# Side-chain changes in an antibody Fv against a cupin

The target is a cupin from Planctomycetota.

Target sequence: MTISLVEFEPHATVEPHSHPHEQMGILLTGNLTFVIAGESHPVHAGGMWRIPGGVEHSAIAGSEAVQAIDIFHPVRADYQ

Starting Fv, numbered sequentially along each chain: VH: QVQLQESGPGLVKPSQTLSLTCSFSGFSLSSIDILVGWIRQPSGKGLEWLAYIDYKDEKSYNPSLKSRLTISKDTSKNQVSLKITSVTAADTAVYFCARGSSIAFAYWGQGTLVTVSS VL: DIQMTQSTSSLSASVGDRVTITCRASQRIKNRLAWYQQKPGKAVKLLIYYADLLDSGVPSRFSGSGSGTDYTLTISSLQQEDFATYFCQQSYNKVFTFGQGTKLEIK

Structure prediction before any mutation:
Amino acid sequence: MTISLVEFEPHATVEPHSHPHEQMGILLTGNLTFVIAGESHPVHAGGMWRIPGGVEHSAIAGSEAVQAIDIFHPVRADYQ
Amino acid sequence: QVQLQESGPGLVKPSQTLSLTCSFSGFSLSSIDILVGWIRQPSGKGLEWLAYIDYKDEKSYNPSLKSRLTISKDTSKNQVSLKITSVTAADTAVYFCARGSSIAFAYWGQGTLVTVSS
Amino acid sequence: DIQMTQSTSSLSASVGDRVTITCRASQRIKNRLAWYQQKPGKAVKLLIYYADLLDSGVPSRFSGSGSGTDYTLTISSLQQEDFATYFCQQSYNKVFTFGQGTKLEIK
């Protein structure tokens, strides 16, 4: 399991991608919109998400800076 | 607060190189997915994106103008520069720099007028 | 290259009207579309990003919609200060392309 703190400036975007790891997380501050399998999922602070392994997703930060905790299972060796 | 200010020569003669500088404050060009871009607007016409440089020092250029454009950054001075070679009257415009991300430009400078004239 | 077409270059409306401005992309752009407002003597202002996300400080009478190739900016009740030129912009392919603009004139 890999746990990361992620920080984004307003309107920062993670381009569409996929990975074999299951991804979960919690939004600490700001607003974030995930696009998962083509569907938009807005998340507010305290909100959580789960993205199954192999599913294409992207993320868009809102008008405020974002802090979030990302959690991957299994371990993301490329983050070590 | 985010601020951007363009500076340029005002007047440039045809065939010369136009050099523009964007001086900015209130953000880091090292932050994830942050970029600075250049957009121009000829009098009475629409907006035309020219180039951007991003947090990874990756550059993108308007394909129709790419052979004439060079964008660069100086992180120690909080500046982004654009050069346009071999200018003609068609390059007369207001030039804006803007801070954005891969999806939009949220913060724009006031623009600087550049006139290409003999 | 992706082209962005705003089919209406100018339109007139009255205060209180519902106004719709359209933008069409030459291919699908996966909601990577922004709307901007430009007034003479003022900085260009971002209104909408990612097709329908309202930027902070933008009045709630502005909204964005659409998907695929067809996108719309709506002003639900036009105000005097909404006189401006409106631009759409795509960002799908690491190239930014603006539409030609729609000038909104208030009767």

All structures and binding changes here come from a computer model's assessment of each variant's interface, not from measurement.

## Design 1: light-chain R32N

Light-chain R32, in CDR-L1, only grazes target T13, E15 and P16. What happens when it becomes a shorter, neutral asparagine?

Prediction: The design ranks far lower than the start, which remains the current lead. The model cannot place this variant reliably. Arginine's positive charge near target E15 may matter more than its faint contacts suggest.

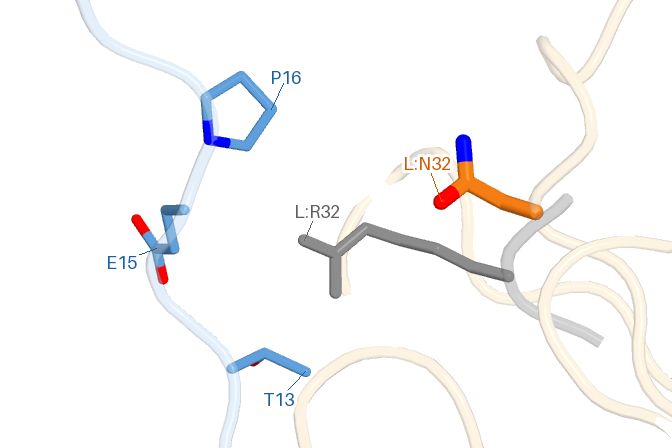
Light-chain R32N, with the old side chain in gray, the new one in orange, and target T13, E15 and P16 in blue. Each close-up shows one of several predicted models, with close polar atoms joined by dashes; the text counts only contacts that most of the models share.

## Design 2: heavy-chain I103L/A104L

In CDR-H3, heavy-chain I103 rests against target T13, while heavy-chain A104 has no consistent contact. How does leucine fare at both positions?

Prediction: This design ranks higher and becomes the current lead. Heavy-chain L103 touches target T13 and I60, and heavy-chain L104 reaches target H11. Among other shifts, heavy-chain D33 now bonds to the target T13 backbone through its own backbone, and light-chain D55 loses a hydrogen bond to target S63. Added nonpolar packing probably helps, though neither change is tested alone.

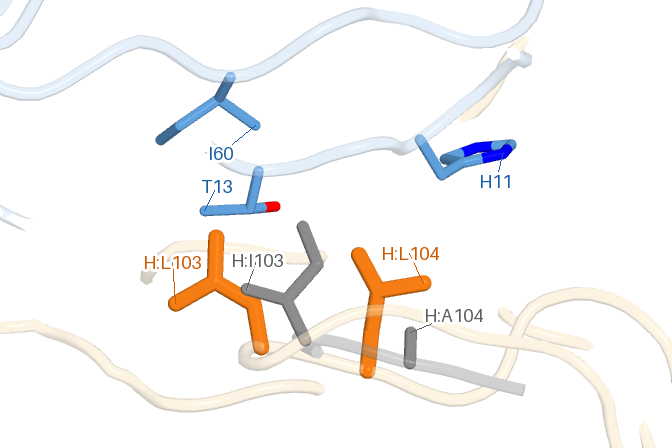
Heavy-chain I103L/A104L beside target H11, T13 and I60.

## Design 3: heavy-chain R99L

Heavy-chain R99, in CDR-H3, donates a hydrogen bond to the backbone of target P10. What does leucine do in its place?

Prediction: Predicted affinity is far lower than the current lead's. Leucine makes no lasting target contact. Heavy-chain F27 gains contact with target E9, but heavy-chain I32 and S101 lose their packing against target F8 and A12, respectively. This target loop seems to favor a long hydrogen-bond donor.

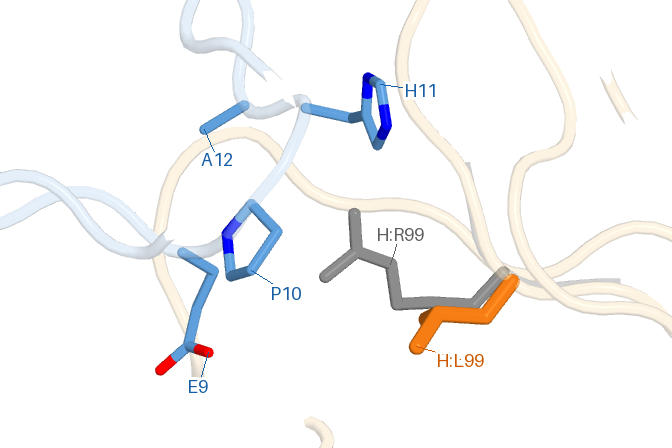
Heavy-chain R99L near target E9, P10, H11 and A12.

## Design 4: light-chain D55H

Light-chain D55, in CDR-L2, forms a hydrogen bond with target H11. How does histidine compare?

Prediction: It ranks far lower than the current lead, and its binding geometry is uncertain. A plausible reason is that the ring is too bulky for the space beside target H11.

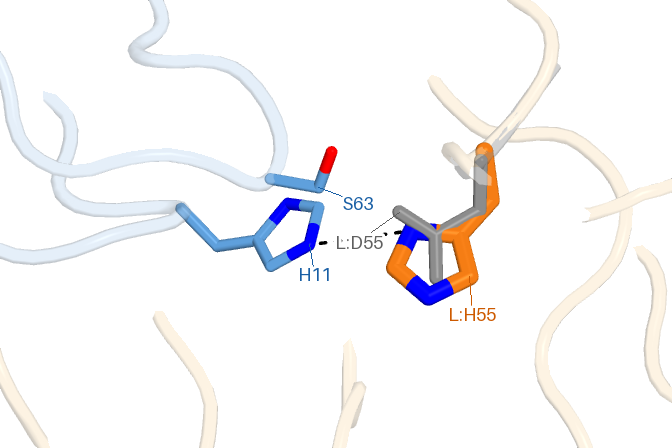
Light-chain D55H with target H11 and S63.

## Design 5: heavy-chain A106L

The methyl group of heavy-chain A106, in CDR-H3, lies against target H11. What follows from a larger nonpolar side chain?

Prediction: The change leaves predicted affinity much lower. Leucine still touches target H11, and light-chain D55 and S56 gain hydrogen bonds to target S63. However, CDR-H1 loses its hydrogen bond to target E9, its packing against F8 and its backbone pairing with T13. The extra bulk may shift the Fv at that loop's expense.

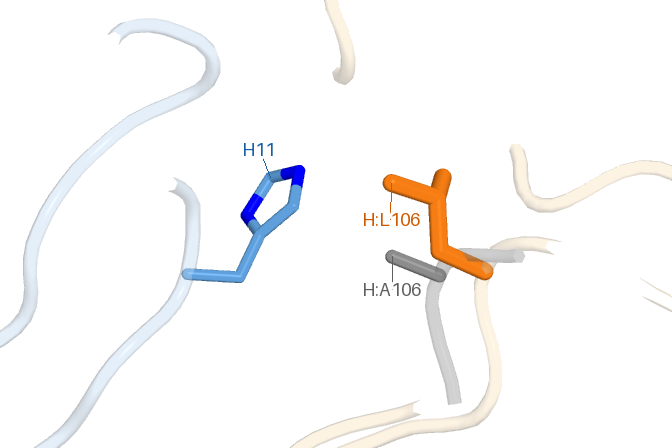
Heavy-chain A106L next to target H11.

## Design 6: heavy-chain A106N / light-chain D55N

Heavy-chain A106 touches target H11, and light-chain D55 hydrogen-bonds to it. What if both become asparagine?

Prediction: The pair ranks far lower than the current lead, with no dependable model of the complex. Crowding at heavy-chain 106 would fit Design 5, but the two effects cannot be separated.

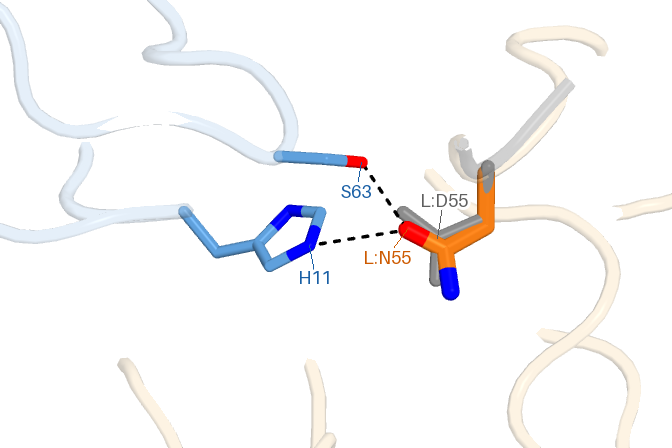
Light-chain D55N near target H11 and S63.

## Design 7: light-chain Y50D/S56G

In CDR-L2, light-chain Y50 covers target V35 and I60, and light-chain S56 hydrogen-bonds to target S63. How do aspartate and glycine perform?

Prediction: Predicted affinity is far lower, and the Fv finds no convincing placement. Aspartate probably suits this nonpolar patch poorly, while glycine removes a hydroxyl and may loosen the loop. Either could contribute.

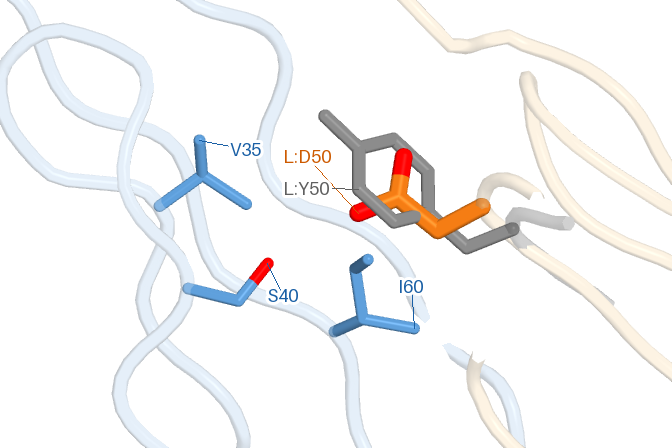
Light-chain Y50D with target V35, S40 and I60.

## Design 8: light-chain L53F/D55P

Light-chain L53, also in CDR-L2, leans on target T33, while light-chain D55 bonds to target H11. What is the effect of phenylalanine and proline here?

Prediction: Against the current lead, this design ranks much lower. Its contacts cannot be assigned with confidence. The aromatic ring might crowd target T33, or proline might distort the loop's backbone.

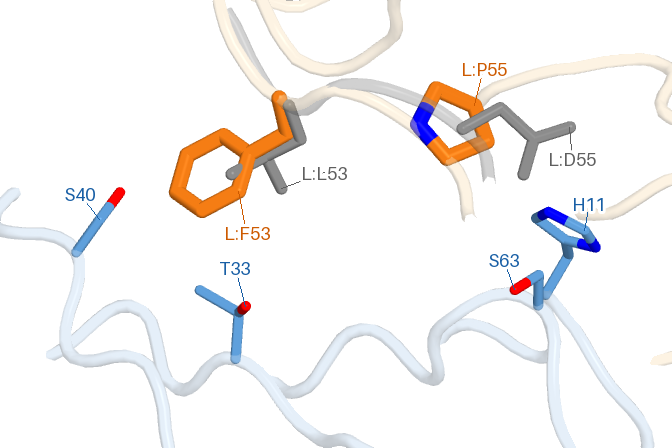
Light-chain L53F/D55P, laid onto the current lead's pose, with target H11, T33, S40 and S63.

## Design 9: heavy-chain S102N / light-chain L53Y

Heavy-chain S102, in CDR-H3, sits against target E15 and hydrogen-bonds to it, and light-chain L53 contacts target T33. What happens when both side chains grow?

Prediction: The result is a far lower predicted affinity, without a trustworthy binding mode. Asparagine may not reproduce serine's bond geometry, and tyrosine may be too large. Neither explanation is tested separately.

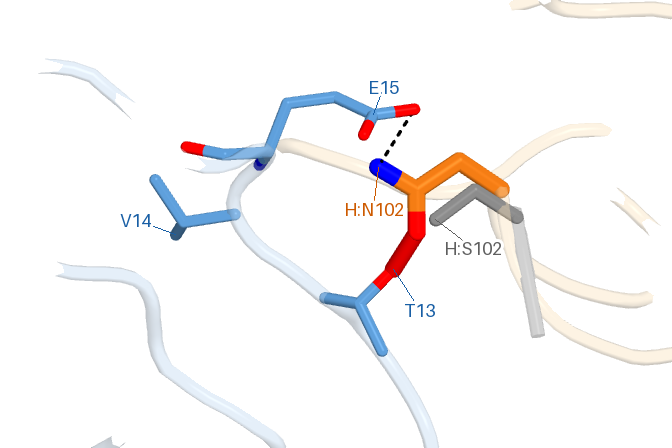
Heavy-chain S102N beside target T13, V14 and E15.

## Design 10: heavy-chain L103F/A106S

Heavy-chain L103 contacts target T13 and I60, and heavy-chain A106 meets target H11. Where does a design with phenylalanine and serine rank?

Prediction: It ranks far lower, so Design 2 remains the current lead. The model leaves the Fv's position unresolved. A rigid ring may fit poorly at heavy-chain 103, although this pair alone cannot rule out the serine.

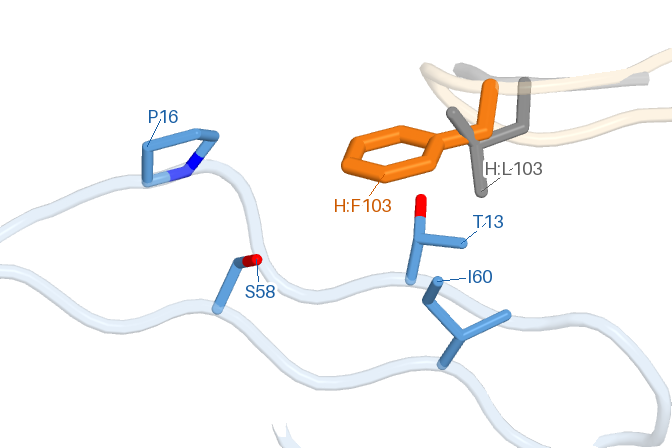
Heavy-chain L103F among target T13, P16, S58 and I60.

## Design 11: heavy-chain D33G/L103I

Heavy-chain D33, in CDR-H1, lies along target A12, T13 and V14 and pairs with the T13 backbone. Heavy-chain L103 touches target T13 and I60. What comes of removing the first side chain and returning the second to isoleucine?

Prediction: Predicted affinity is higher, making this the current lead, with heavy-chain L104 retained. Glycine gives up the packing but keeps the backbone hydrogen bond, and isoleucine keeps only target I60. These contacts do not explain the gain. Glycine may ease backbone pairing or avoid burying a charge, but isoleucine could also contribute.

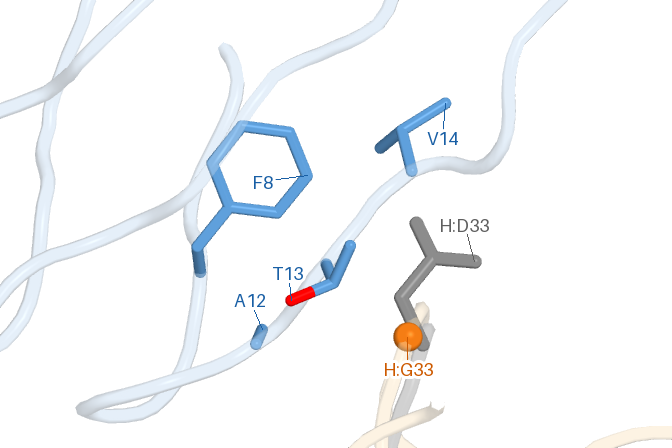
Heavy-chain D33G with target F8, A12, T13 and V14.

## Design 12: light-chain Y50R

Light-chain Y50 still rests on target V35 and I60. How does a long, positively charged side chain compare?

Prediction: The arginine variant ranks lower than the current lead. It touches the same target residues, so the difference probably lies in chemistry: an aromatic ring suits these nonpolar side chains better than a charged group does.

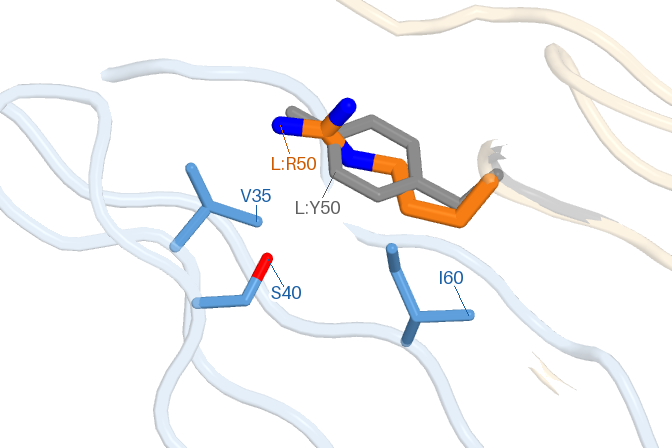
Light-chain Y50R near target V35, S40 and I60.

## Design 13: heavy-chain I32P/A106S

Heavy-chain I32, in CDR-H1, contacts target F8, and heavy-chain A106 contacts target H11. What do proline and serine bring?

Prediction: Predicted affinity is about the same, and the current lead stays. Both contacts persist, and serine adds a hydrogen bond to target H11. Target E9 gains a salt bridge with heavy-chain R99 but loses packing with heavy-chain S31, so the effects may cancel. Serine's apparent tolerance here points toward phenylalanine as the problem in Design 10, though the backgrounds differ.

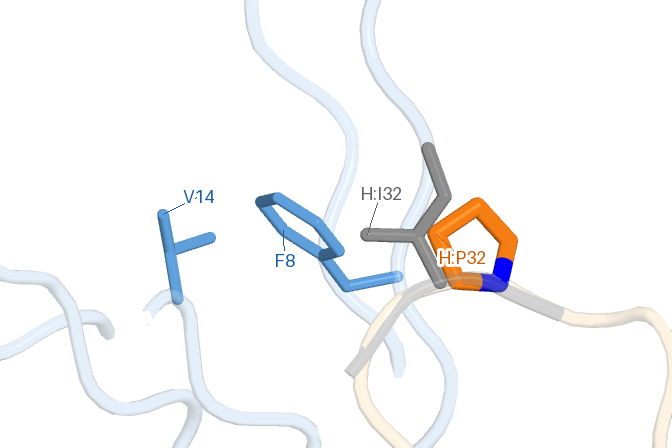
Heavy-chain I32P beside target F8 and V14.

## Design 14: heavy-chain R99I

Heavy-chain R99 still hydrogen-bonds to the backbone of target P10. How does isoleucine fare there?

Prediction: This design ranks lower than the current lead. Isoleucine has no stable target contact, although heavy-chain F27 and I34 now touch target E9. As with leucine, the likely cost is the loss of arginine's reach and polar tip.

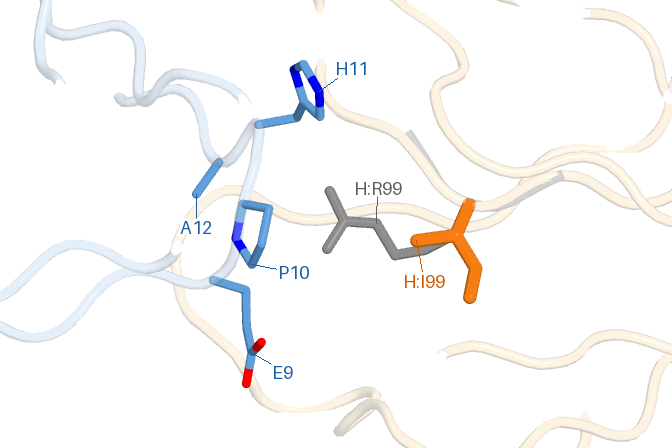
Heavy-chain R99I with target E9, P10, H11 and A12.

## Design 15: light-chain D55T

Light-chain D55 hydrogen-bonds to target H11 in the current lead. What happens with a small, neutral threonine?

Prediction: The design ranks higher and becomes the current lead. Threonine only brushes target H11 and S63. Heavy-chain R99 gains a hydrogen bond to the target H11 backbone, and light-chain S56 now bonds to target S63 through its backbone instead of its side chain. A compact residue may let these neighbors settle, and aspartate's own bond appears dispensable.

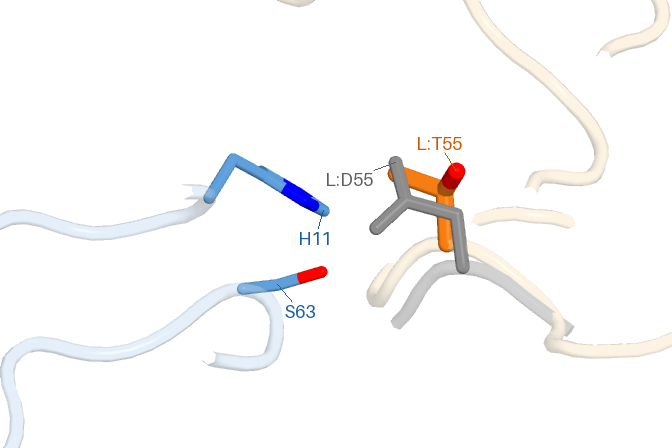
Light-chain D55T next to target H11 and S63.

## The final design

Design 15 is the best overall, with a confidently modelled interface and far higher predicted affinity than the start. It carries heavy-chain D33G/A104L and light-chain D55T, with heavy-chain 103 back at isoleucine.

Final sequence: VH: QVQLQESGPGLVKPSQTLSLTCSFSGFSLSSIGILVGWIRQPSGKGLEWLAYIDYKDEKSYNPSLKSRLTISKDTSKNQVSLKITSVTAADTAVYFCARGSSILFAYWGQGTLVTVSS VL: DIQMTQSTSSLSASVGDRVTITCRASQRIKNRLAWYQQKPGKAVKLLIYYADLLTSGVPSRFSGSGSGTDYTLTISSLQQEDFATYFCQQSYNKVFTFGQGTKLEIK

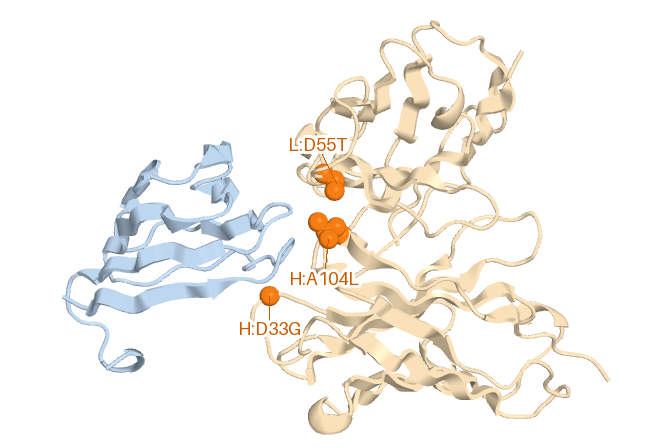
The final complex, with the target in pale blue, the Fv in pale orange, and heavy-chain D33G/A104L and light-chain D55T marked by orange spheres.

## What this target wants from a binder

Along the target loop from E9 to E15, the predictions favor well-placed polar partners. Heavy-chain R99 bonds to the backbone of target P10 and H11, and heavy-chain G33 and S101 bond to target T13. Target E15 takes a hydrogen bond from heavy-chain S102 and, in the final model, a salt bridge from light-chain R32.

On the target strands, they favor nonpolar cover: heavy-chain I32 on F8, heavy-chain I103 on I60, light-chain L53 on T33, and aromatic light-chain Y50 across V35 and I60.

Around target H11, size seems to matter most. Heavy-chain L104 and light-chain Y49 supply packing, while the predictions favor a small residue at heavy-chain 106 and threonine at light-chain 55.

The single changes argue against aliphatic residues at heavy-chain 99, leucine at heavy-chain 106, asparagine at light-chain 32, arginine at light-chain 50 and histidine at light-chain 55. Aromatic rings at heavy-chain 103 or light-chain 53 also look unfavorable, but that evidence comes only from paired changes.